Scientist: The target is HtdA from Enterobacterales, with this sequence: MLSRNSLIHGLRRNELIEVLNASDYPIVHKDNSFTPEELKWARPVLFDIDELHISIAPLSSVKYDWDMAPVDTILIEVIVPALDTDLVEEEDSLLRDSGVGYILYEPAGASIRRTVTFVGGVTPDNMLYQLHLMLLSALHLLHEDVGDDS

The starting minibinder is: MAEKMRKIIKDHREYVEELLASGGYKTKKGRKEFYKAIIQFIINVNQYFANSNDSEDTIAKIAKLIEAAQELTQKAIEEVFKAQ

Predicted complex (target, then binder):
């Protein structure tokens, strides 16, 4: 079991799930949606928080389930559905300027992305804080797209 | 630089404490303002570490204050998502 204050140099899939489940987020896990082709590679952790779709996976393609061996770098993606291109470009600039992340368009919507490397040591709290920032950015985008037309 | 950064940290902590106490994060306007404030705080922190000529001891003290402010901010972000 991971201590919130311990330094980790790599992360296993079920360790990530434990950290997520210890958070206060209303997480809905989606792991059973993998295609046969996806099962040839390390299984991502897929979950939803409300309308936000989150994928966390090893940055590099690995040909094993990362439950058995930790990976030293992950890619966090938060997908925000149905966004205006101009709004996304504005937010991308802000995220890049602040170092929180960046945005790419995907067929499913805007994908807010960030890599996290554990090389040199990272605490679980630090990793969660990175996720917290990305989730708040996604919520901001979602509410700007739906709500105020300014 | 350290004096200015201490004020930025203090103002940010007070803002987040007031936001939590009032429930201001529960409105769309309040969440938008909170998000912008966090981004500005991160930018200010990045600028401090990039440009600071302060002593090692001073930088360590500022980093501890930033860490405390970030912990408070993390708790407030969690409250935003609880309110959804």
């Amino acid at each position: 079991m991971l201590s919130r204050n311990s330094l980790i140099h790599g992360l296993r899939r079920n360790e990530l799930i434990e950290v997520l489940n210890a958070s206060d987020y209303p997480i809905v896990h989606k792991d059973n949606s993998f295609t046969p082709e996806e099962l040839k590679w390390a299984r991502p952790v897929l979950f939803d928080i409300d309308e936000l779709h989150i994928s966390i996976a090893p940055l590099s393609s690995v040909k094993y389930d990362w439950d058995m061996a930790p990976v030293d770098t992950i890619l966090i993606e938060v997908i925000v559905p149905a966004l205006d291109t101009d709004l996304v470009e504005e937010e991308d600039s802000l995220l890049r300027d602040s170092g929180v992340g960046y945005i790419l368009y995907e067929p499913a919507g805007a994908s807010i992305r960030r890599t996290v490397t554990f090389v040199g040591g990272v605490t679980p709290d630090n990793m969660l804080y990175q996720l917290h920032l990305m989730l708040l950015s996604a919520l901001h985008l979602l509410h700007e797209d739906v709500g105020d037309d300014s | 630089m350290a004096e200015k950064m201490r004020k930025i940290i203090k103002d940010h902590r007070e803002y987040v404490e007031e936001l939590l106490a009032s429930g201001g994060y529960k409105t769309k306007k309040g969440r938008k303002e909170f998000y912008k404030a966090i981004i500005q705080f991160i930018i200010n922190v990045n600028q401090y570490f990039a440009n600071s000529n302060d002593s090692e001891d001073t930088i360590a003290k500022i980093a501890k204050l930033i860490e405390a402010a970030q912990e408070l901010t993390q708790k407030a972000i969690e409250e935003v998502f609880k309110a959804q």

Colleague: Nothing here is measured; all structures and effects on binding are computed predictions.

Scientist: In the first trial, is the binder's K36R+Q70R variant a gain or a loss for binding?

Colleague: Neither; the prediction is a wash. Lys36 only grazes the target, whereas Arg36 forms a salt bridge with target Glu90. Arg70 lies against target Tyr129, as Gln70 does. Binder Tyr35 and Ile39 lose contact with target Leu94, which may offset the bridge.

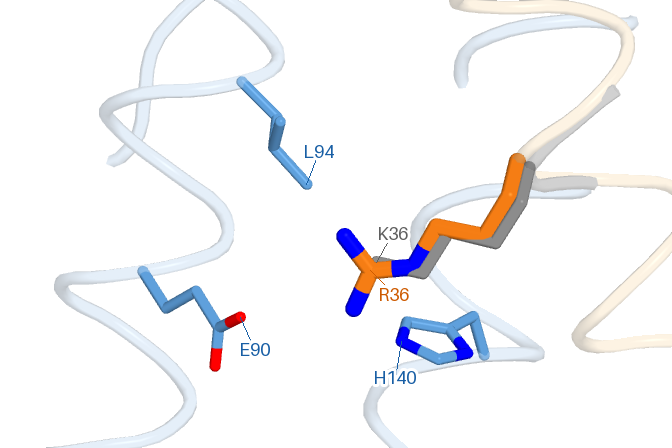
K36R is shown near target Glu90, Leu94 and His140, with the old side chain gray, the new one orange and target residues blue. In every panel, a dashed line is a polar contact in that particular model; the text follows the consensus of the predictions, so the two can differ.

Scientist: Does Q74A improve the fit to the target?

Colleague: Yes, predicted binding improves greatly, and this becomes the parent, the design that later replacements build on. In binder helix 3, Ala74 gives up glutamine's hydrogen bond to target His132 but still touches that ring and Tyr129. Binder Glu78 gains a hydrogen bond to the backbone of target Asp24. A small side chain may let the helix settle more comfortably.

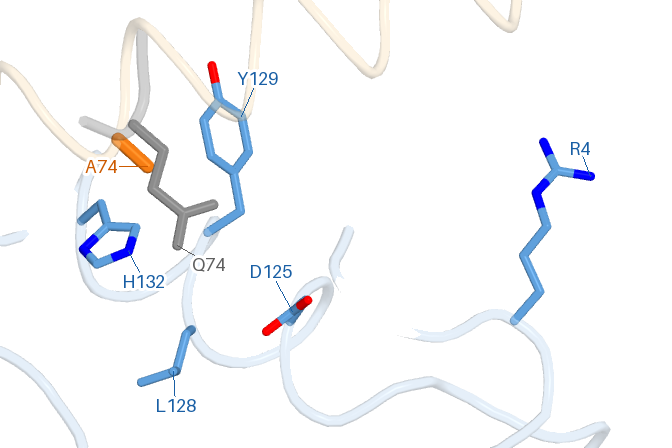
Q74A is shown with target Tyr129, His132 and their neighbours.

Scientist: After K36Y, does the binder hold the target more or less avidly?

Colleague: More avidly, by prediction, so Tyr36 joins the parent. Lys36, in helix 2, has no stable partner, while tyrosine rests against target Leu94 and His140. Its broad ring probably covers that surface better than a flexible, charged chain.

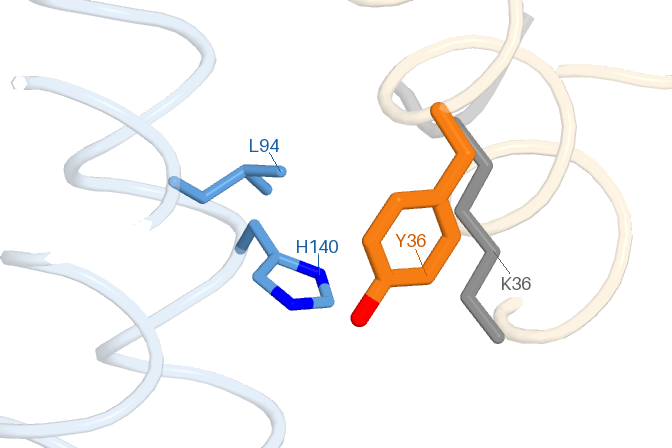
K36Y is shown with target Leu94 and His140.

Scientist: In which direction does I42V+K82R+Q84N push binding?

Colleague: Nowhere much, in the model, so the parent stays. Val42 keeps isoleucine's contacts with target Ser98 and Leu133. Arg82 loses the salt bridge to target Asp24, and Asn84 lets go of target Leu139 and His143. Those contacts from the binder's tail seem dispensable.

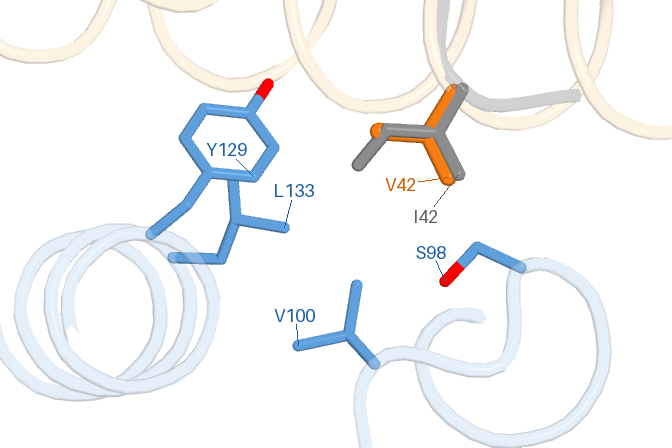
I42V is shown with target Ser98, Val100, Tyr129 and Leu133.

Scientist: Is F34I+F81M a gain or a loss, in your view?

Colleague: A large predicted loss. In helix 2, Ile34 loses phenylalanine's contact with target Leu136. In helix 3, Met81 keeps target Tyr25, Leu135 and Leu139 but no longer reaches Ile49 and Leu52. Both replacements reduce hydrophobic packing, so neither can take the blame alone.

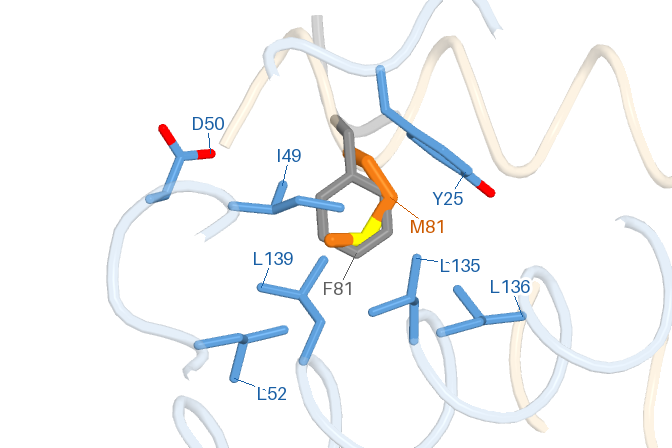
F81M is shown among target residues including Tyr25, Ile49, Leu52, Leu135 and Leu139.

Scientist: Does I43K+E78I improve complementarity?

Colleague: Yes, modelled binding improves, and both are carried forward. Ile78 keeps glutamate's packing against target Asp24, Tyr25 and His132. It sacrifices the backbone hydrogen bond but removes a negative charge beside Asp24. Lys43 trades isoleucine's contact with target Ser98 for a brush with Leu94. Relief of repulsion is a plausible cause, though the pair isn't separated.

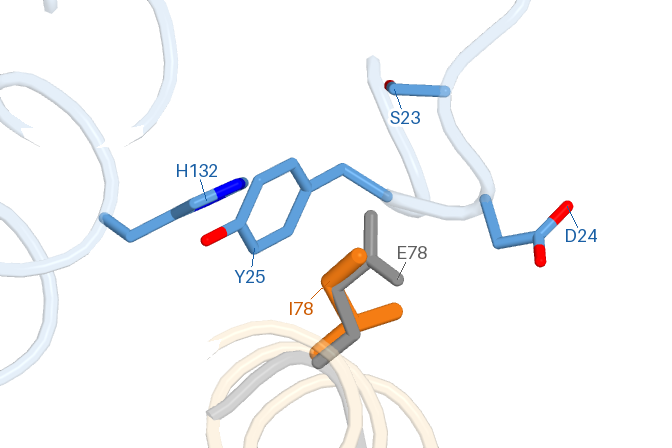
E78I is shown with target Ser23, Asp24, Tyr25 and His132.

Scientist: Is binding more or less avid after I77L?

Colleague: Much less avid, the model suggests. Binder Ile77 sits against target His132 and Leu136. The leucine variant cannot be placed reliably, so there are no new contacts to explain the result. The site may depend on isoleucine's particular branching.

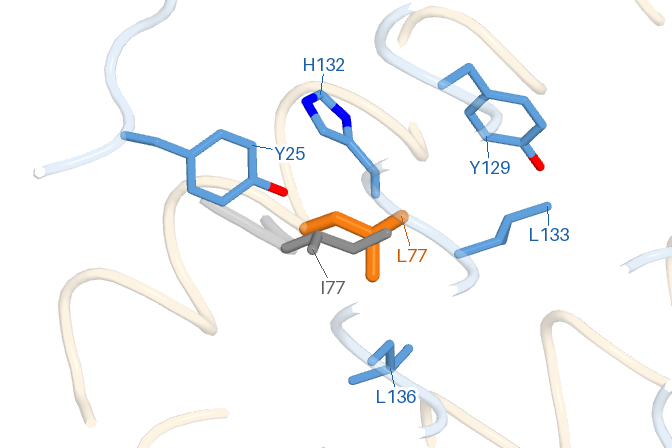
I77L is shown with target His132, Leu136 and surrounding residues.

Scientist: Which way does Y36K+I42E move binding?

Colleague: It is predicted to stay put. Lys36 gives up tyrosine's contacts with target Leu94 and His140. Glu42 leaves target Ser98, keeps Leu133 and adds packing and a hydrogen bond with Tyr129. A loss and a gain may cancel, and the parent keeps Tyr36.

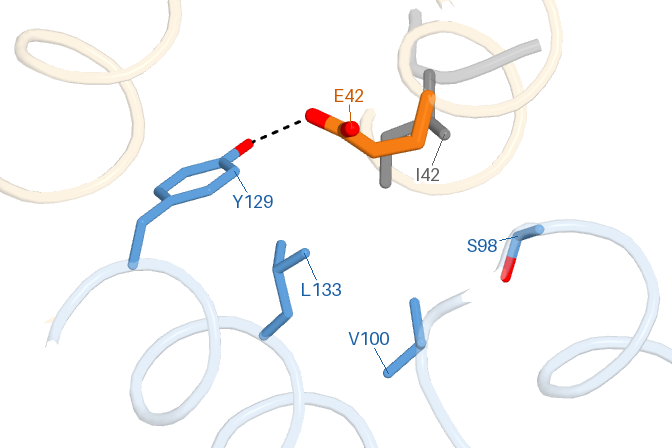
I42E is shown with target Ser98, Val100, Tyr129 and Leu133.

Scientist: Would you call F34Y+F81M a gain or a loss?

Colleague: A large computed loss. Tyr34 adds only a hydroxyl, yet loses its hold on target Leu136, perhaps because a polar tip suits that spot poorly. Met81 lacks phenylalanine's contacts with target Ile49, Leu52 and Leu136. Again the two effects are entangled.

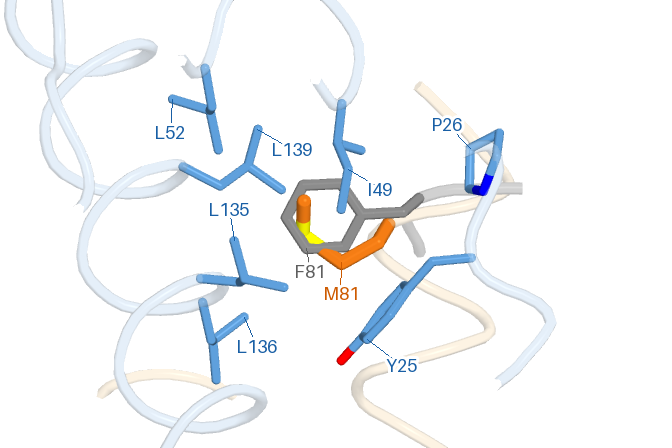
F81M is shown among target residues including Tyr25, Ile49, Leu52 and Leu136.

Scientist: Does K43G+Q70L make a better interface?

Colleague: No, predicted binding worsens. Leu70 meets target Tyr129 as glutamine does, although binder Ala74 loses that ring. Gly43 gives up only a faint touch on target Leu94. The contacts explain little; glycine may destabilize helix 2.

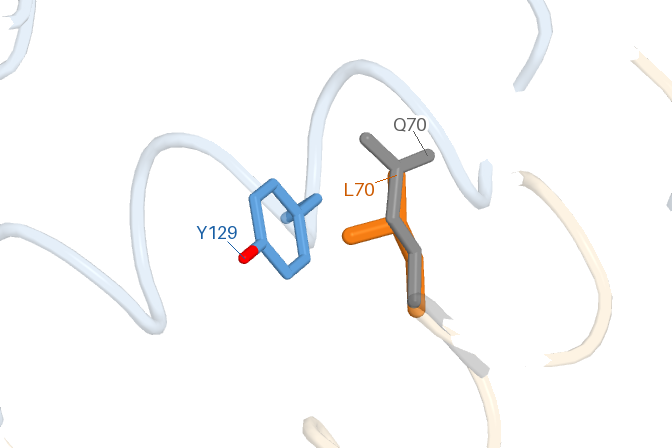
Q70L is shown with target Tyr129.

Scientist: With E71N, is the target held more or less tightly?

Colleague: Apparently neither; computed binding looks unchanged. Binder Glu71 forms a salt bridge with Arg4 in a target loop, and Asn71 has no lasting partner. The bridge may be worth little because water competes for both charges.

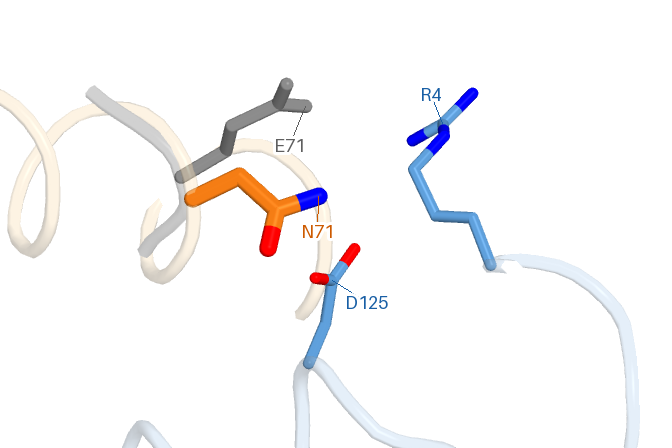
E71N is shown with target Arg4 and Asp125.

Scientist: Where does I78V push binding?

Colleague: Nowhere, by prediction. The shorter Val78 retains target Asp24 and Tyr25 while losing His132, so a smaller uncharged side chain seems adequate here. The parent keeps Ile78.

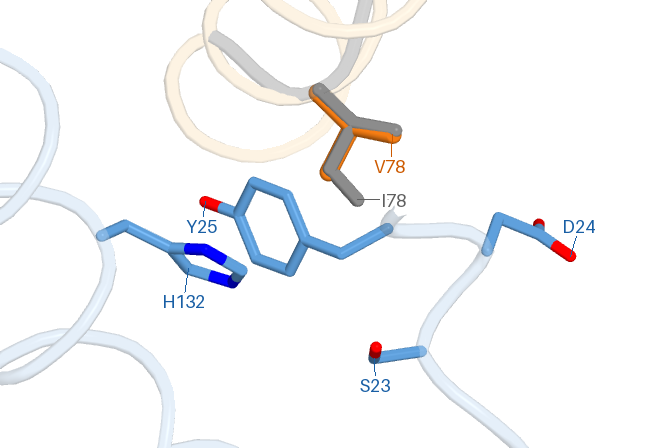
I78V is shown with target Ser23, Asp24, Tyr25 and His132.

Scientist: Is I42D+I78R a gain or a loss?

Colleague: A loss, in the model. Asp42 forms a hydrogen bond with target Tyr129 but abandons Ser98 and Leu133. Arg78 keeps target Asp24 and His132 but loses Tyr25, and forms no salt bridge despite its opposite charge to Asp24. Both exchange hydrophobic surface for charge, and either could be costly.

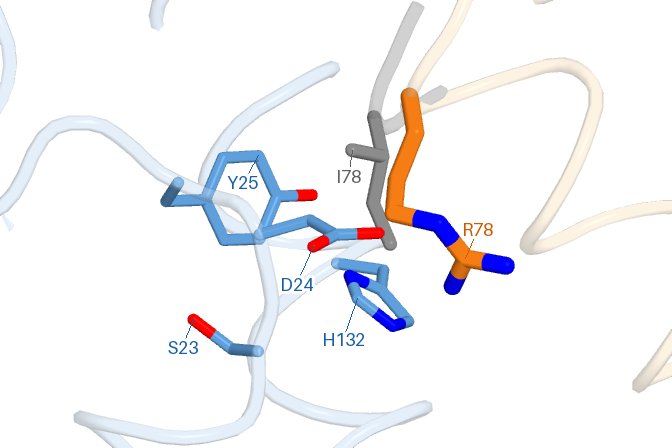
I78R is shown with target Ser23, Asp24, Tyr25 and His132.

Scientist: Does K28R+R31Q+I42Q improve complementarity?

Colleague: Yes, binding is expected to improve, and all three helix 2 replacements enter the parent. Lys28 forms a hydrogen bond with the backbone of target His143. Arg28 lies against that histidine, bonds to it and also reaches the backbone of target Gly147. Gln31 loses arginine's hydrogen bond to target His143, and Gln42 only skims target Ser98, Tyr129 and Leu133. Arg28, with its several hydrogen bond donors, is a plausible contributor, but it isn't tested alone.

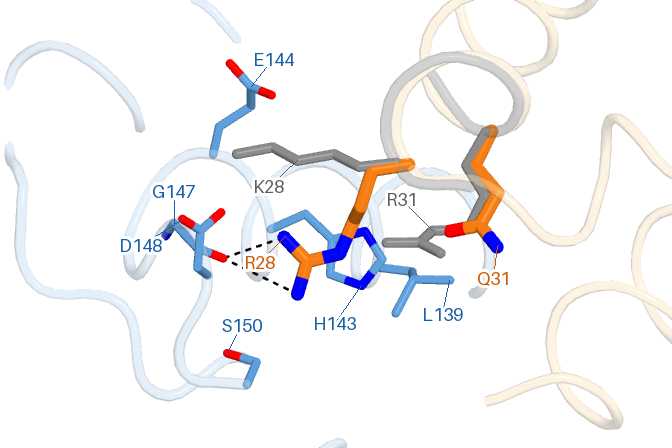
K28R+R31Q is shown with target Leu139, His143, Gly147 and nearby residues.

Scientist: After E14K, is binding more or less avid?

Colleague: Neither, the prediction says. Position 14 lies in binder helix 1, where neither glutamate nor lysine engages the target, which probably explains why reversing the charge matters so little.

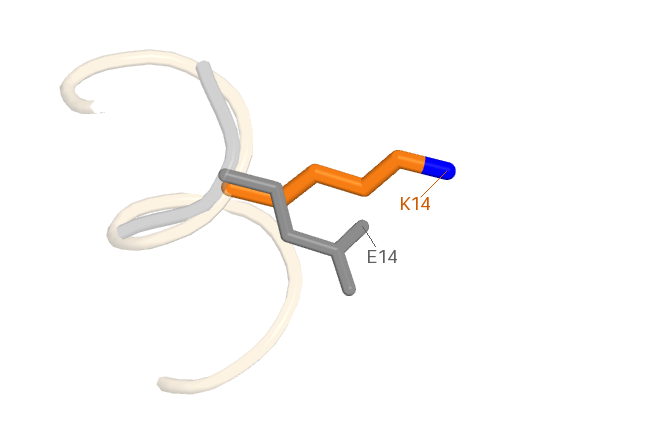
E14K is shown with no target residue close enough to draw.

Scientist: In which direction does I78R+F81S push binding?

Colleague: Steeply downward, as modelled. Arg78 keeps target His132 but loses Asp24 and Tyr25. Small, polar Ser81 merely brushes target Tyr25 and Leu139, where phenylalanine spans a whole hydrophobic patch. Weakening both neighbouring sites together may leave that patch poorly covered.

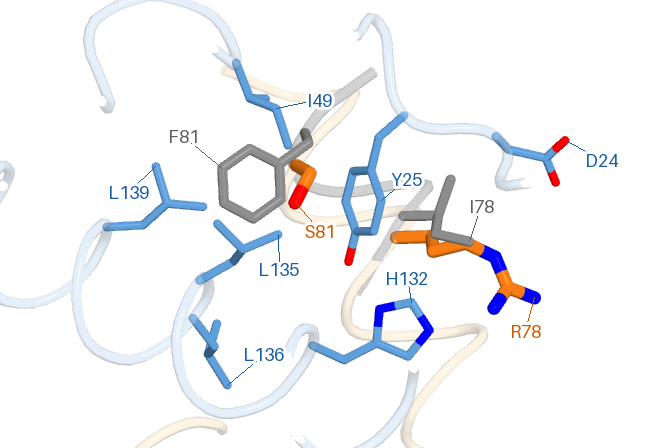
I78R+F81S is shown among target residues including Asp24, Tyr25, His132 and Leu139.

Scientist: Do you see I78L+K82G as a gain or a loss?

Colleague: A predicted wash. Leu78 preserves isoleucine's contacts with target Asp24, Tyr25 and His132, and Gly82 removes only a glancing contact with that aspartate. Glycine may be easy to accommodate so near the binder's end.

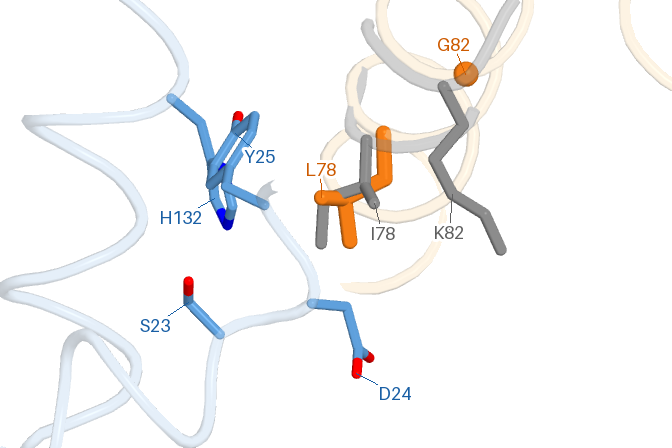
I78L+K82G is shown with target Ser23, Asp24, Tyr25 and His132.

Scientist: Does F81V improve the fit?

Colleague: No, computed binding is about unchanged. Val81 keeps target Tyr25 and Leu139 but loses Ile49, Leu52, Leu135 and Leu136. Binder Val80 picks up target Leu136, and binder Ala74 regains target Tyr129, perhaps compensating. The ring therefore isn't essential in this parent, and the earlier losses involving position 81 may owe much to the accompanying replacements at 34 or 78.

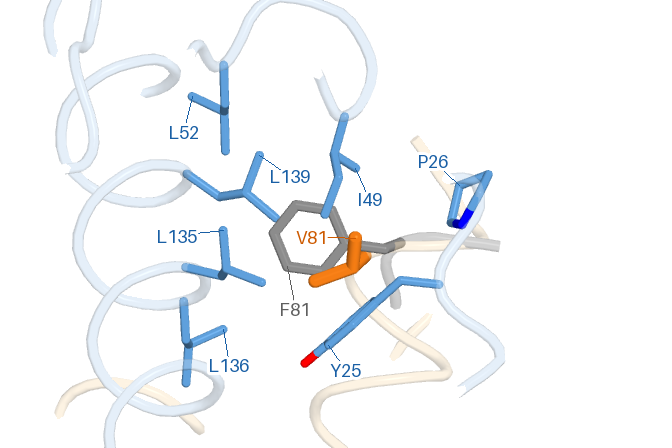
F81V is shown among target residues including Tyr25, Ile49, Leu52, Leu136 and Leu139.

Scientist: After F34L+K43H, does the binder hold on more or less avidly?

Colleague: About equally, by prediction, so the parent stands. Leu34 maintains the contact with target Leu136 that isoleucine and tyrosine lose. Lys43 lies against target Asp97 and Ser98 in this parent, while His43 scarcely reaches that aspartate, apparently at little cost.

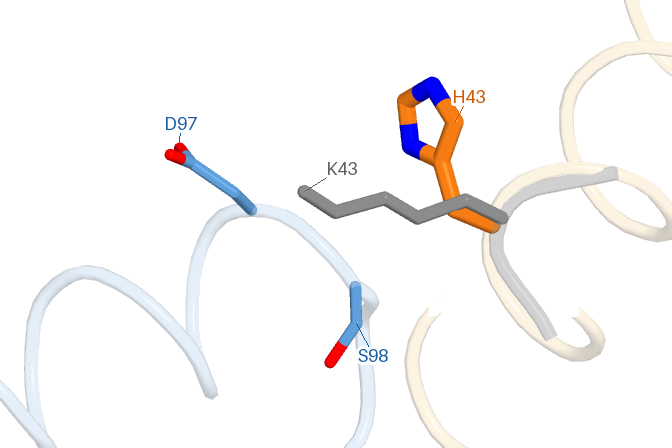
K43H is shown with target Asp97 and Ser98.

Scientist: Which design is best overall?

Colleague: The one carrying K28R+R31Q+K36Y+I42Q+I43K+Q74A+E78I. Its predicted binding is far better than the start's, and its interface is modelled with confidence. Its sequence is: MAEKMRKIIKDHREYVEELLASGGYKTRKGQKEFYYAIIQFQKNVNQYFANSNDSEDTIAKIAKLIEAAQELTAKAIIEVFKAQ

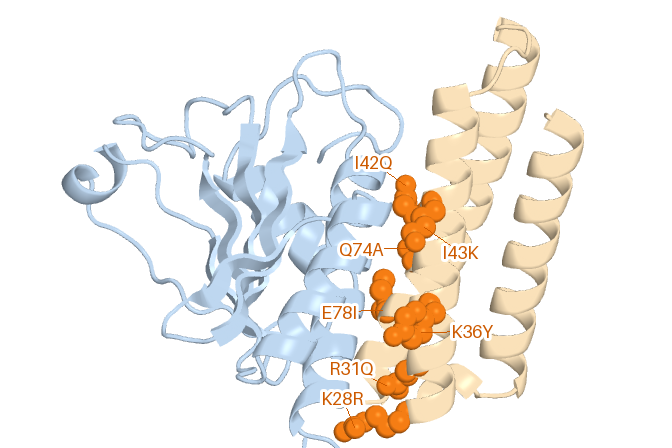
The final complex is shown with the target pale blue, the binder pale orange and side chains that differ from the start as orange spheres.

Scientist: What does this target want from a binder?

Colleague: The predictions favor a largely hydrophobic face on binder helices 2 and 3, laid along the target's helical stretch from Tyr129 to His143. The clearest evidence comes from single replacements in the binder: small alanine at 74, tyrosine at 36 over target Leu94 and His140, and isoleucine rather than leucine at 77.

With less certainty, they favor phenylalanine or leucine at binder position 34 against target Leu136, and arginine at 28 reaching target His143 and Gly147. Binder position 78 suits isoleucine, leucine or valine, and 81 suits phenylalanine or valine, both beside target Tyr25. Binder Tyr35 also packs broadly and Asn46 bonds to the backbone of target Ser98, though neither is varied.

The salt bridges from binder positions 71 and 82 appear optional. The choices to avoid, judging from combined replacements, are a charge at 78, isoleucine or tyrosine at 34, methionine or serine at 81, aspartate at 42, and glycine at 43 paired with leucine at 70.